Designing a minibinder against a DUF2750 protein

The target was a DUF2750 domain-containing protein from Bacteroidota, possibly one domain of a longer chain. Its site combined a partly hydrophobic helical surface and neighbouring loops with an acidic stretch of strand and loop.

Target sequence: MLQDTITLQNQHKNFIKKVSESQIVYALKGDKGYAVSYSNDMEHEDGSPVQVVCFWSVEALAKSCIENEWEEYIVDSIPLNDFLENWCLGMNSDGIMTGTDFNSNLFGSEVEPIELILDIIEELKRIEKPLEFIKFENIEDLETQIREVLNS

Starting binder, 79 residues: SPRARIAAILERMADAAEDDGNSFFFFPPEFILLEPFYSSDDPAVRKAYHELYGEVFIRVLARSYRLREERRRRFRRRR

The two are predicted to dock like this:
Amino acid sequence: MLQDTITLQNQHKNFIKKVSESQIVYALKGDKGYAVSYSNDMEHEDGSPVQVVCFWSVEALAKSCIENEWEEYIVDSIPLNDFLENWCLGMNSDGIMTGTDFNSNLFGSEVEPIELILDIIEELKRIEKPLEFIKFENIEDLETQIREVLNS
Amino acid sequence: SPRARIAAILERMADAAEDDGNSFFFFPPEFILLEPFYSSDDPAVRKAYHELYGEVFIRVLARSYRLREERRRRFRRRR
């Protein structure tokens, strides 16, 4: 349990660093949408499990998961700006979690989309890599707006 | 004025998202009406757009975040 927690924390930190550097997020796309798992930790009010949409920091990791139920999927790449201002915000609205760097046994971090945005923004600021958005002026603007909501 | 037009469009988008919050965040049909403002050559117009977007964004996100918190729970006691 403690080792699994530390492993997941390191895996998450590595995901953040890699997507901030490359500015690309990988997903698996199939005929019916993107690869989905289900949370073992969270459920909706009606008892149904919370959906987890899976993302990878490295194309090879995503490819390693193309087997079994995801055999027919292909790797899709998402620009980091699109991921932050559209994907994560939309998933937050739908009550969907992100899964980051799941291995082929579907082991990986489940992260609230809003927390994932903030973690990535913190890393982008640390490495001094700006992003251009359509909806927001810059990463500082997006961060400010989110923190205003969290503190209200 | 540009600010009044931006505000009107954003309020329509927020109203449309009342039953489906996802529609606000995934480029709703009304978003194309904002292009003259977010792509304007006039920096004052772009700034007005970002300010007004942010004001509506805070309201819509806060609502969706509170509803989500009320409607989910952890399986922390399941073994």
């Amino acid at each position: 349990m403690l080792q699994d927690t530390i492993t997941l924390q390191n895996q998450h930190k590595n995901f953040i660093k890699k997507v901030s550097e490359s500015q690309i997020v990988y997903a698996l796309k199939g005929d019916k949408g993107y690869a989905v798992s289900y949370s073992n930790d969270m459920e909706h009010e009606d008892g149904s499990p919370v959906q987890v949409v899976c993302f990878w920091s490295v194309e090879a990791l995503a490819k390693s998961c193309i087997e079994n139920e995801w055999e027919e999927y292909i790797v899709d790449s998402i620009p980091l700006n699109d991921f932050l201002e559209n994907w994560c915000l939309g998933m937050n609205s739908d009550g969907i979690m992100t899964g980051t760097d799941f291995n082929s046994n579907l082991f990986g971090s489940e992260v609230e989309p809003i927390e994932l945005i903030l973690d990535i923004i913190e890393e982008l600021k640390r490495i001094e890599k700006p992003l251009e958005f359509i909806k927001f002026e810059n990463i500082e603007d997006l961060e400010t707006q989110i923190r205003e909501v969290l503190n209200s | 004025s540009p600010r009044a037009r931006i505000a009107a469009i954003l309020e329509r988008m927020a109203d449309a998202a009342e039953d489906d919050g996802n529609s606000f965040f995934f480029f709703p049909p009304e978003f194309i009406l904002l292009e003259p403002f977010y792509s304007s050559d006039d920096p004052a117009v772009r700034k007005a757009y970002h300010e007004l977007y942010g004001e509506v964004f805070i309201r819509v996100l806060a609502r969706s975040y509170r509803l989500r918190e009320e409607r989910r729970r952890r399986f922390r006691r399941r073994r």

All structures and outcomes here were computed, by predicting each complex and evaluating its interface, and none was measured. Each candidate was made from, and compared with, the best design so far, called the template. Mutations always refer to the binder.

1. With Y53R/F57D/R74G, the modelled interaction got weaker. In the template, Y53 rested against target K135 and F136, and F57 against target L89, F136 and Q145, while R74 made only glancing contact. Replacing two packed rings with charged groups may have been costly, but the candidate could not be placed reliably, so its contacts were unknown.

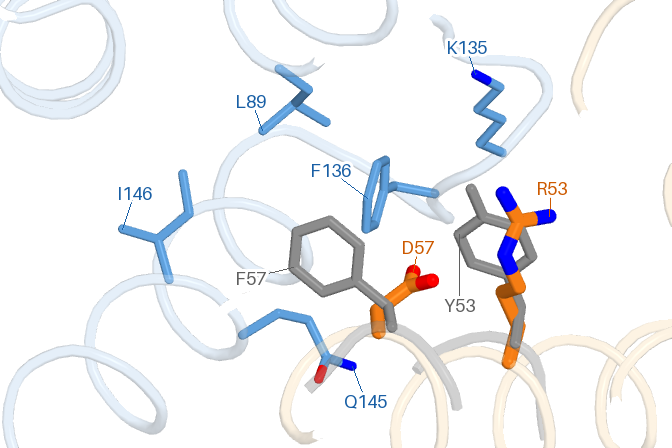
F57D and Y53R laid onto the earlier pose near target L89, K135, F136 and Q145, with old side chains gray, new ones orange and target residues blue. These views use one predicted model apiece and draw its polar contacts as dashes; some don't hold up in repeat predictions, and the text doesn't count them.

2. R72G made the modelled interaction much stronger. In the loop after helix 4, R72 had lain against target M42, H44 and V50, bonding to G95 and E112. G72 instead formed backbone hydrogen bonds with target E45 and D46, and binder F75 moved into a pocket lined by target H44, V50, G95, M97 and E112. Removing the arginine probably freed this site for the ring and let the binder's tail realign. This became the template.

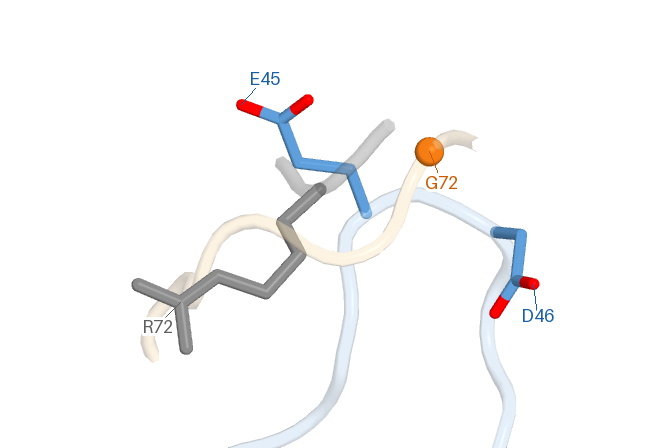
R72G near target E45 and D46, with the old binder laid onto the new pose.

3. The next candidate carried F26S/F57L/F75H, and the modelled interface deteriorated sharply. It replaced three packed phenylalanines: F26 against target N86 and W87, F57 against the patch around target F136, and F75 in its pocket. Lost hydrophobic surface was a plausible cause, though no dependable pose emerged to test that.

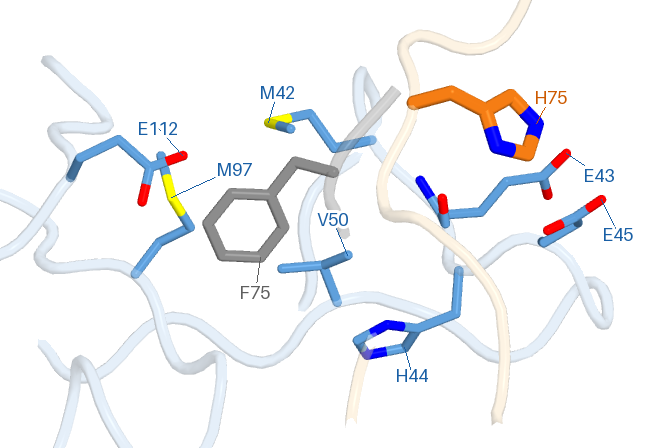
F75H with target H44, V50, M97 and E112.

4. G54A/Y65R/F75R left the modelled interaction much weaker. On helix 4, A54 added packing against target Q145, but R65 kept only target L150, losing the tyrosine's contact with V149 and hydrogen bond to N92. R75 lay outside the pocket, just brushing target D41, M42 and E43. Either ring's removal could have contributed.

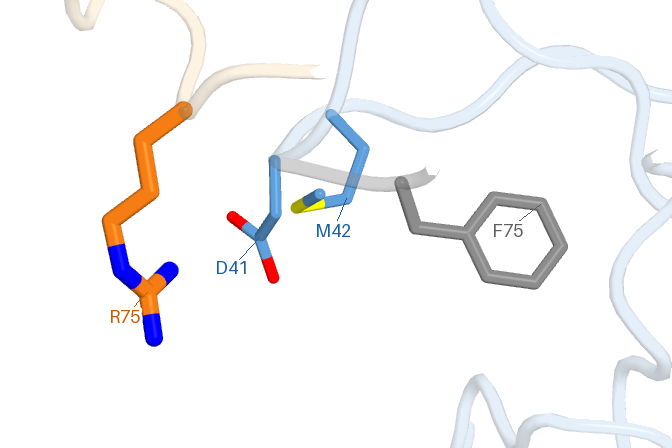
F75R near target D41 and M42, with the old binder laid onto the new pose.

5. When F75R was tried alone, the modelled interaction got weaker. The arginine left the pocket for a salt bridge with target E43 and contacts with E45, while binder G72 and R73 lost hydrogen bonds to target D46 and H44, respectively. Charge pairing apparently could not make up for a ring packed against valine and methionine.

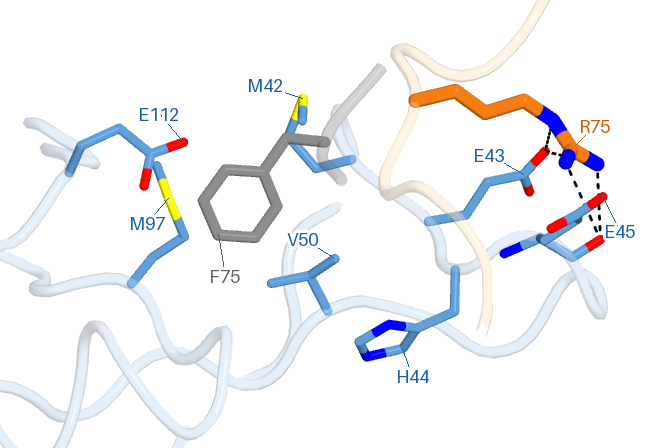
F75R with target E43, H44, E45, V50 and M97.

6. R68Q left the modelled interface about the same. On helix 4, glutamine preserved the hydrogen bond to the backbone of target N92 but lost the one to its side chain. The positive charge seemed dispensable, and the template stayed.

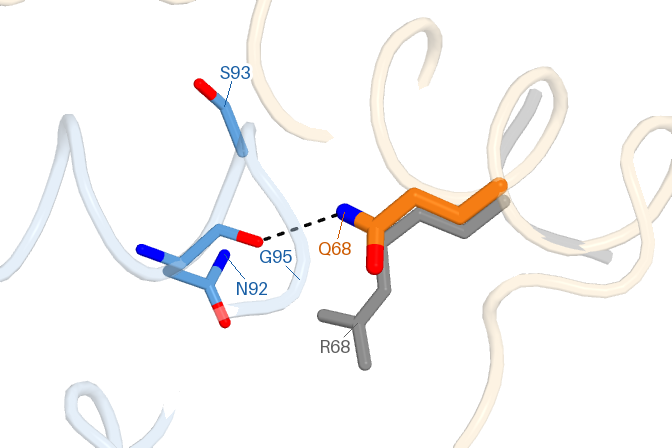
R68Q with target N92, S93 and G95.

7. After R78K, the modelled interaction was essentially unchanged. Near the binder's C terminus, lysine gave up hydrogen bonds to the backbone of target N40 and M42, but still lay along target N40 to E43 and paired its backbone with D41. A similarly long, basic side chain appeared sufficient, though it was not adopted.

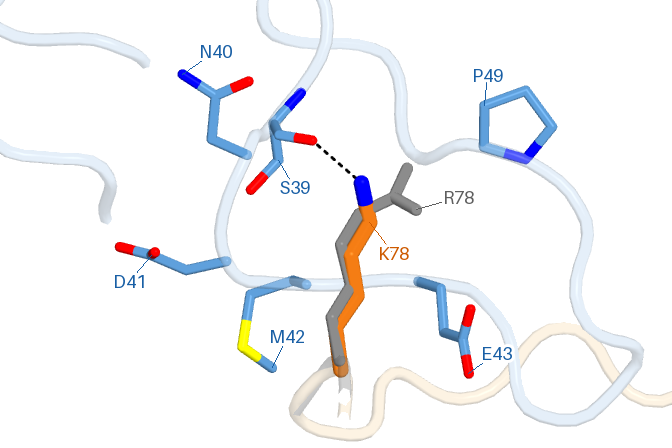
R78K beside target S39 to E43.

8. Under F24Y/I58W/F75Y, the modelled interface deteriorated greatly. Y75 stayed in the pocket and added a hydrogen bond to the backbone of target G95. Y24 had no consistent partner, and W58 kept target V149 but lost Q145 and E148. Binder F25 also came away from target L89, S93 and K135. Extra bulk may have disturbed the helices' fit, but this candidate could not separate the mutations.

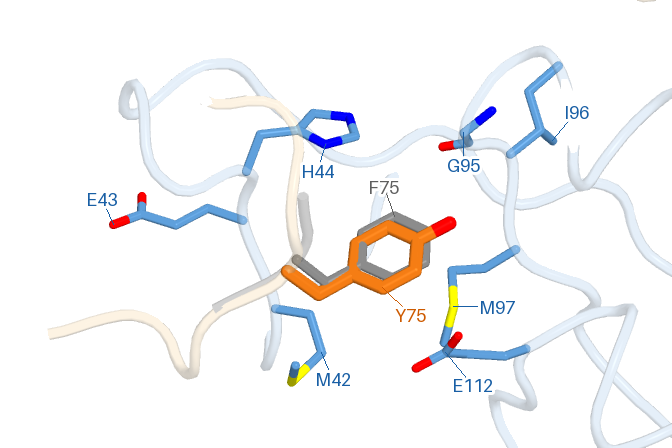
F75Y with target H44, G95, M97 and E112.

9. N22S/F27G/Y65R made little difference to the modelled interaction. S22 retained the backbone hydrogen bond to target S93, packed against G90 and bonded to D94. Meanwhile, G27 lost the packing against target N86, and R65 lost the bond to target N92 and merely grazed V149 and L150. Gains and losses may have cancelled, and the template was kept.

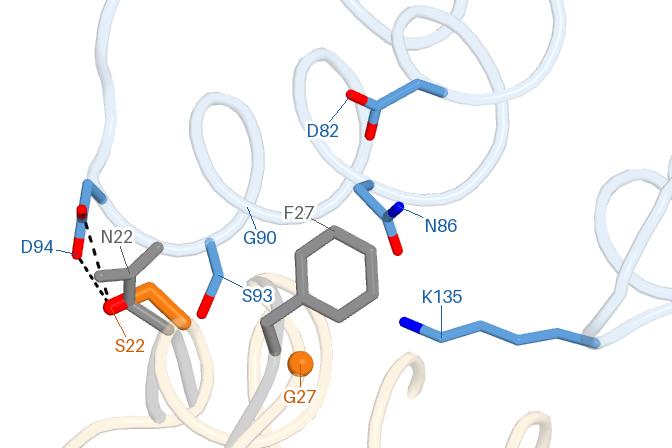
N22S and F27G with target N86, G90, S93, D94 and K135.

10. With F26Y/F27D/Y49F, the modelled interface improved. On helix 2, Y26 kept target N86, exchanged W87 for G90 and hydrogen-bonded to the backbone of M91, something a phenylalanine side chain cannot do. In the adjoining loop, D27 traded packing against target N86 for a salt bridge with K135. F49 lay against that lysine just as Y49 had. The new polar contacts were the likeliest explanation, although none was tested alone. All three mutations entered the template.

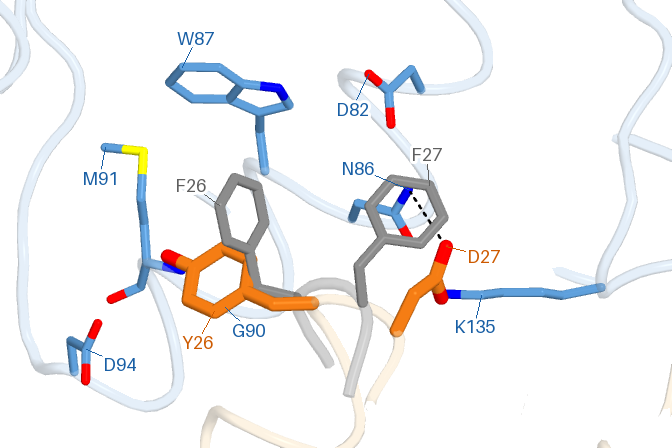
F26Y and F27D with target N86, G90, M91 and K135.

11. F75Y was then tried by itself, and the modelled interaction held steady. Tyrosine filled nearly the same pocket, losing target I96 and bonding to the backbone of G95. Either ring appeared to suit, which pointed to F24Y or I58W as the trouble in candidate 8, albeit on an earlier template. F75 was retained.

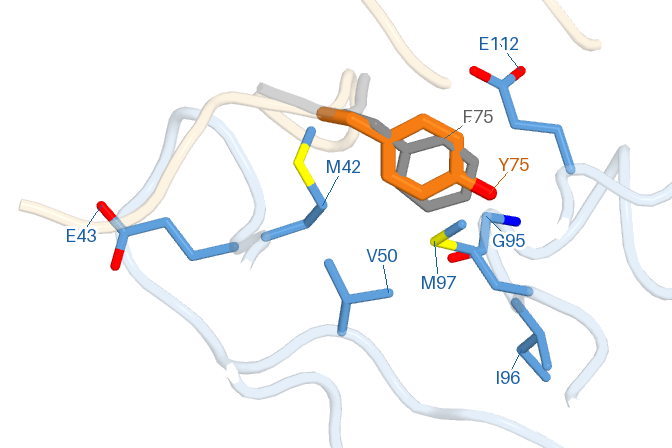
F75Y with target V50, G95, I96, M97 and E112.

12. Y26L/F57Y/R78T made the modelled interaction far weaker. L26 touched only target G90, losing N86 and the bond to M91. Y57 lost target I146, and the shorter T78 kept its backbone pairing with target D41 but no longer reached S39. The salt bridge from binder D27 to target K135 also disappeared. With losses so widespread, no single mutation could be blamed.

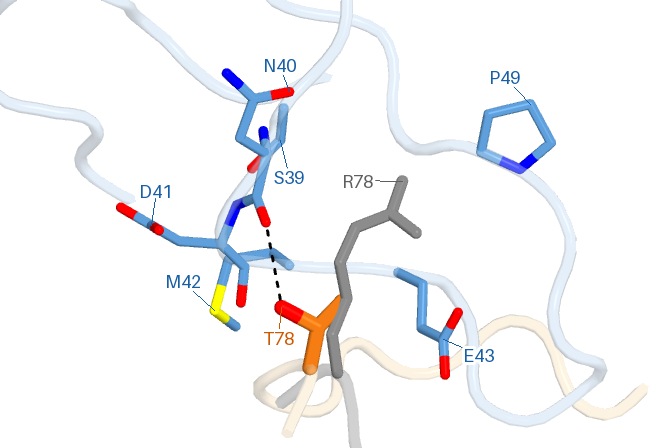
R78T beside target S39 to E43.

13. For H50M/R71K/G72H, the modelled interface came out about level with the template, which stayed. M50 kept target F136 and E137 but lost K135 and the hydrogen bond to I134, while K71 remained peripheral. H72 preserved the backbone bonds to target E45 and D46, suggesting that this loop arrangement did not strictly require glycine.

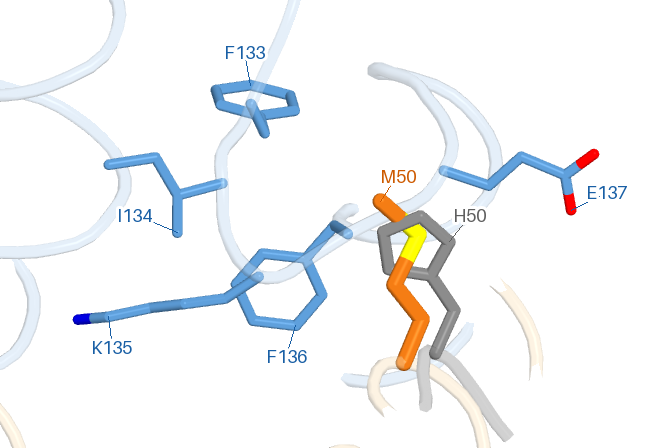
H50M with target I134, K135, F136 and E137.

14. S64L had no appreciable effect on the modelled interaction. Both side chains sat against target S93 from helix 4, so the larger, greasier leucine found no extra partner. Contacts elsewhere were both gained and lost, and the mutation was not carried forward.

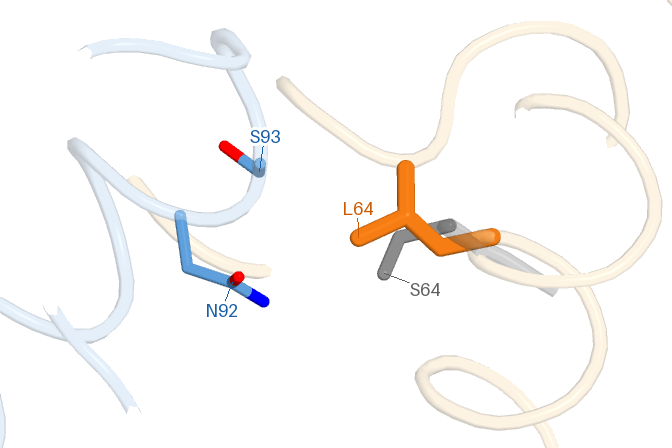
S64L with target N92 and S93.

15. With Y53I/I58N/R76K, the modelled interface deteriorated. I53 kept target K135 but lost F136, and N58 scarcely reached target Q145 and V149, where isoleucine had packed. K76 retained the backbone pairing and salt bridge with target E43, though not the hydrogen bond to E45. Thinner packing along helix 4 seemed the likelier cause.

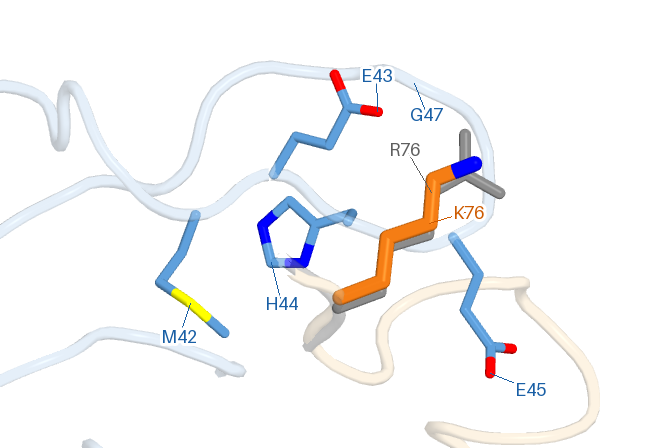
R76K with target E43, H44 and E45.

16. G21P/N22A/F57N made the modelled interaction stronger. P21, like the glycine, only skimmed target S93, and A22 exchanged hydrogen bonds with target S93 and D94 for packing against G90. N57 lost target L89 and I146, kept F136 and hydrogen-bonded to Q145. The contacts alone did not explain the gain, although proline and alanine may have steadied the start of helix 2. This became the template.

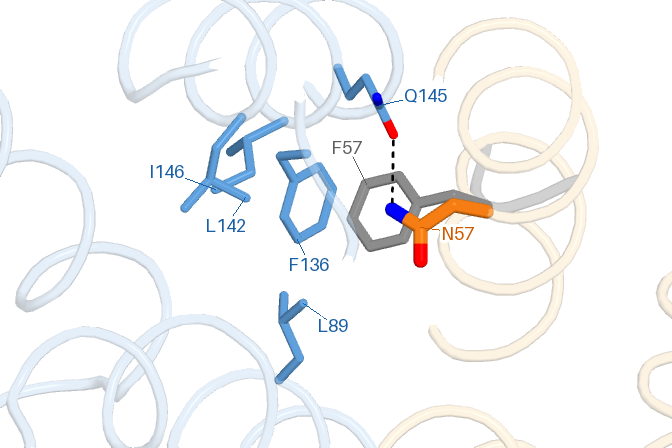
F57N with target L89, F136, Q145 and I146.

17. Following F49L/H50E/L61F, the modelled interaction got much weaker. L49 lost its packing against target K135. E50 gave up the histidine's contacts with target I134, K135 and F136 and put a negative charge beside E137. F61 additionally reached target I114, but binder F25, Y26 and F31 all lost some packing. Charge repulsion and a looser hold on this target loop probably contributed.

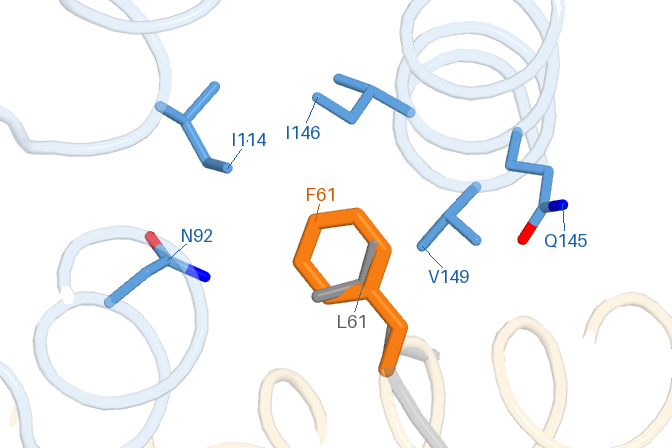
L61F with target I114, I146 and V149.

18. On introducing L61I/G72Y/R78Q, the modelled interface deteriorated. I61 kept target V149 but lost I146. Y72 lay against target D94 instead of pairing with E45 and D46, and Q78 held none of the arginine's contacts along target S39 to E43. The tail appeared to have slipped, since binder R73 now paired with target E45, but which mutation moved it was unclear.

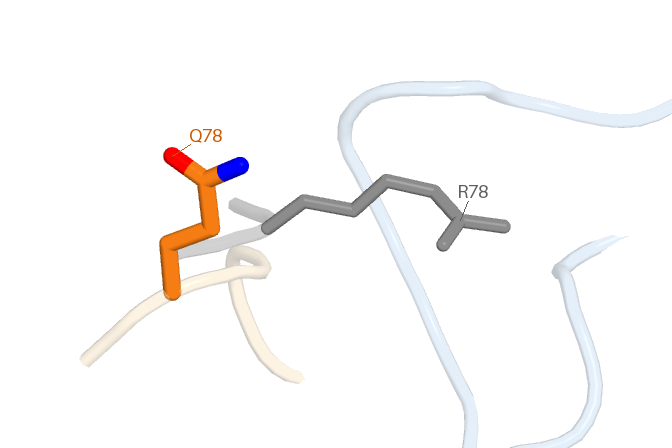
R78Q, with the old binder laid onto the new pose.

The best design overall was candidate 16, carrying G21P/N22A/F26Y/F27D/Y49F/F57N/R72G. Its interface was confidently predicted, and its modelled interaction was much stronger than that of the start.

Final sequence: SPRARIAAILERMADAAEDDPASFFYDPPEFILLEPFYSSDDPAVRKAFHELYGEVNIRVLARSYRLREERGRRFRRRR

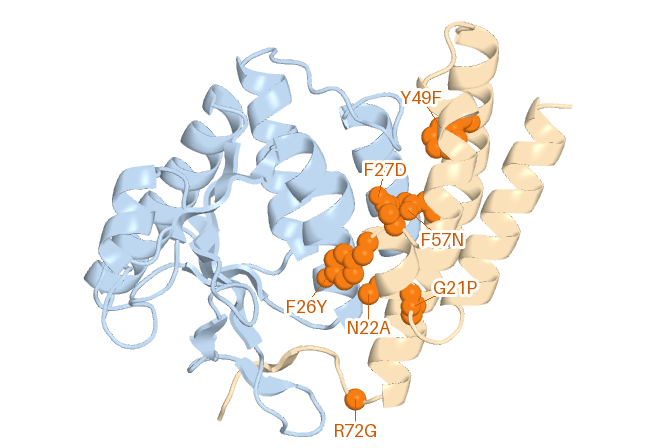
The whole final complex, with the target pale blue, the binder pale orange and side chains that differ from the start as orange spheres.

The predictions favored, above all, a binder tail that paired its backbone along target D41 to D46, with phenylalanine or tyrosine at binder position 75 in the pocket by target V50 and M97. Position 72 worked best without the arginine that had occupied part of that site: glycine suited it, and histidine was tolerated. Long, basic side chains at binder 76 and 78 matched the acidic stretch.

On the helical side, the predictions favored binder Y26 bonded to target M91 together with D27 paired with target K135, and P21, A22 and N57 as a set. Rings at binder 25, 49, 50 and 53 and aliphatic side chains at 58 and 61 supplied packing, while 64 and 68 accepted the substitutions tried. The clearest thing to avoid was arginine at binder 72 or 75. Less certainly, because they came in combinations, the predictions also disfavored an acid at 50, loss of the ring at 26 or 53, tryptophan or asparagine at 58, and a shorter, neutral residue at 78.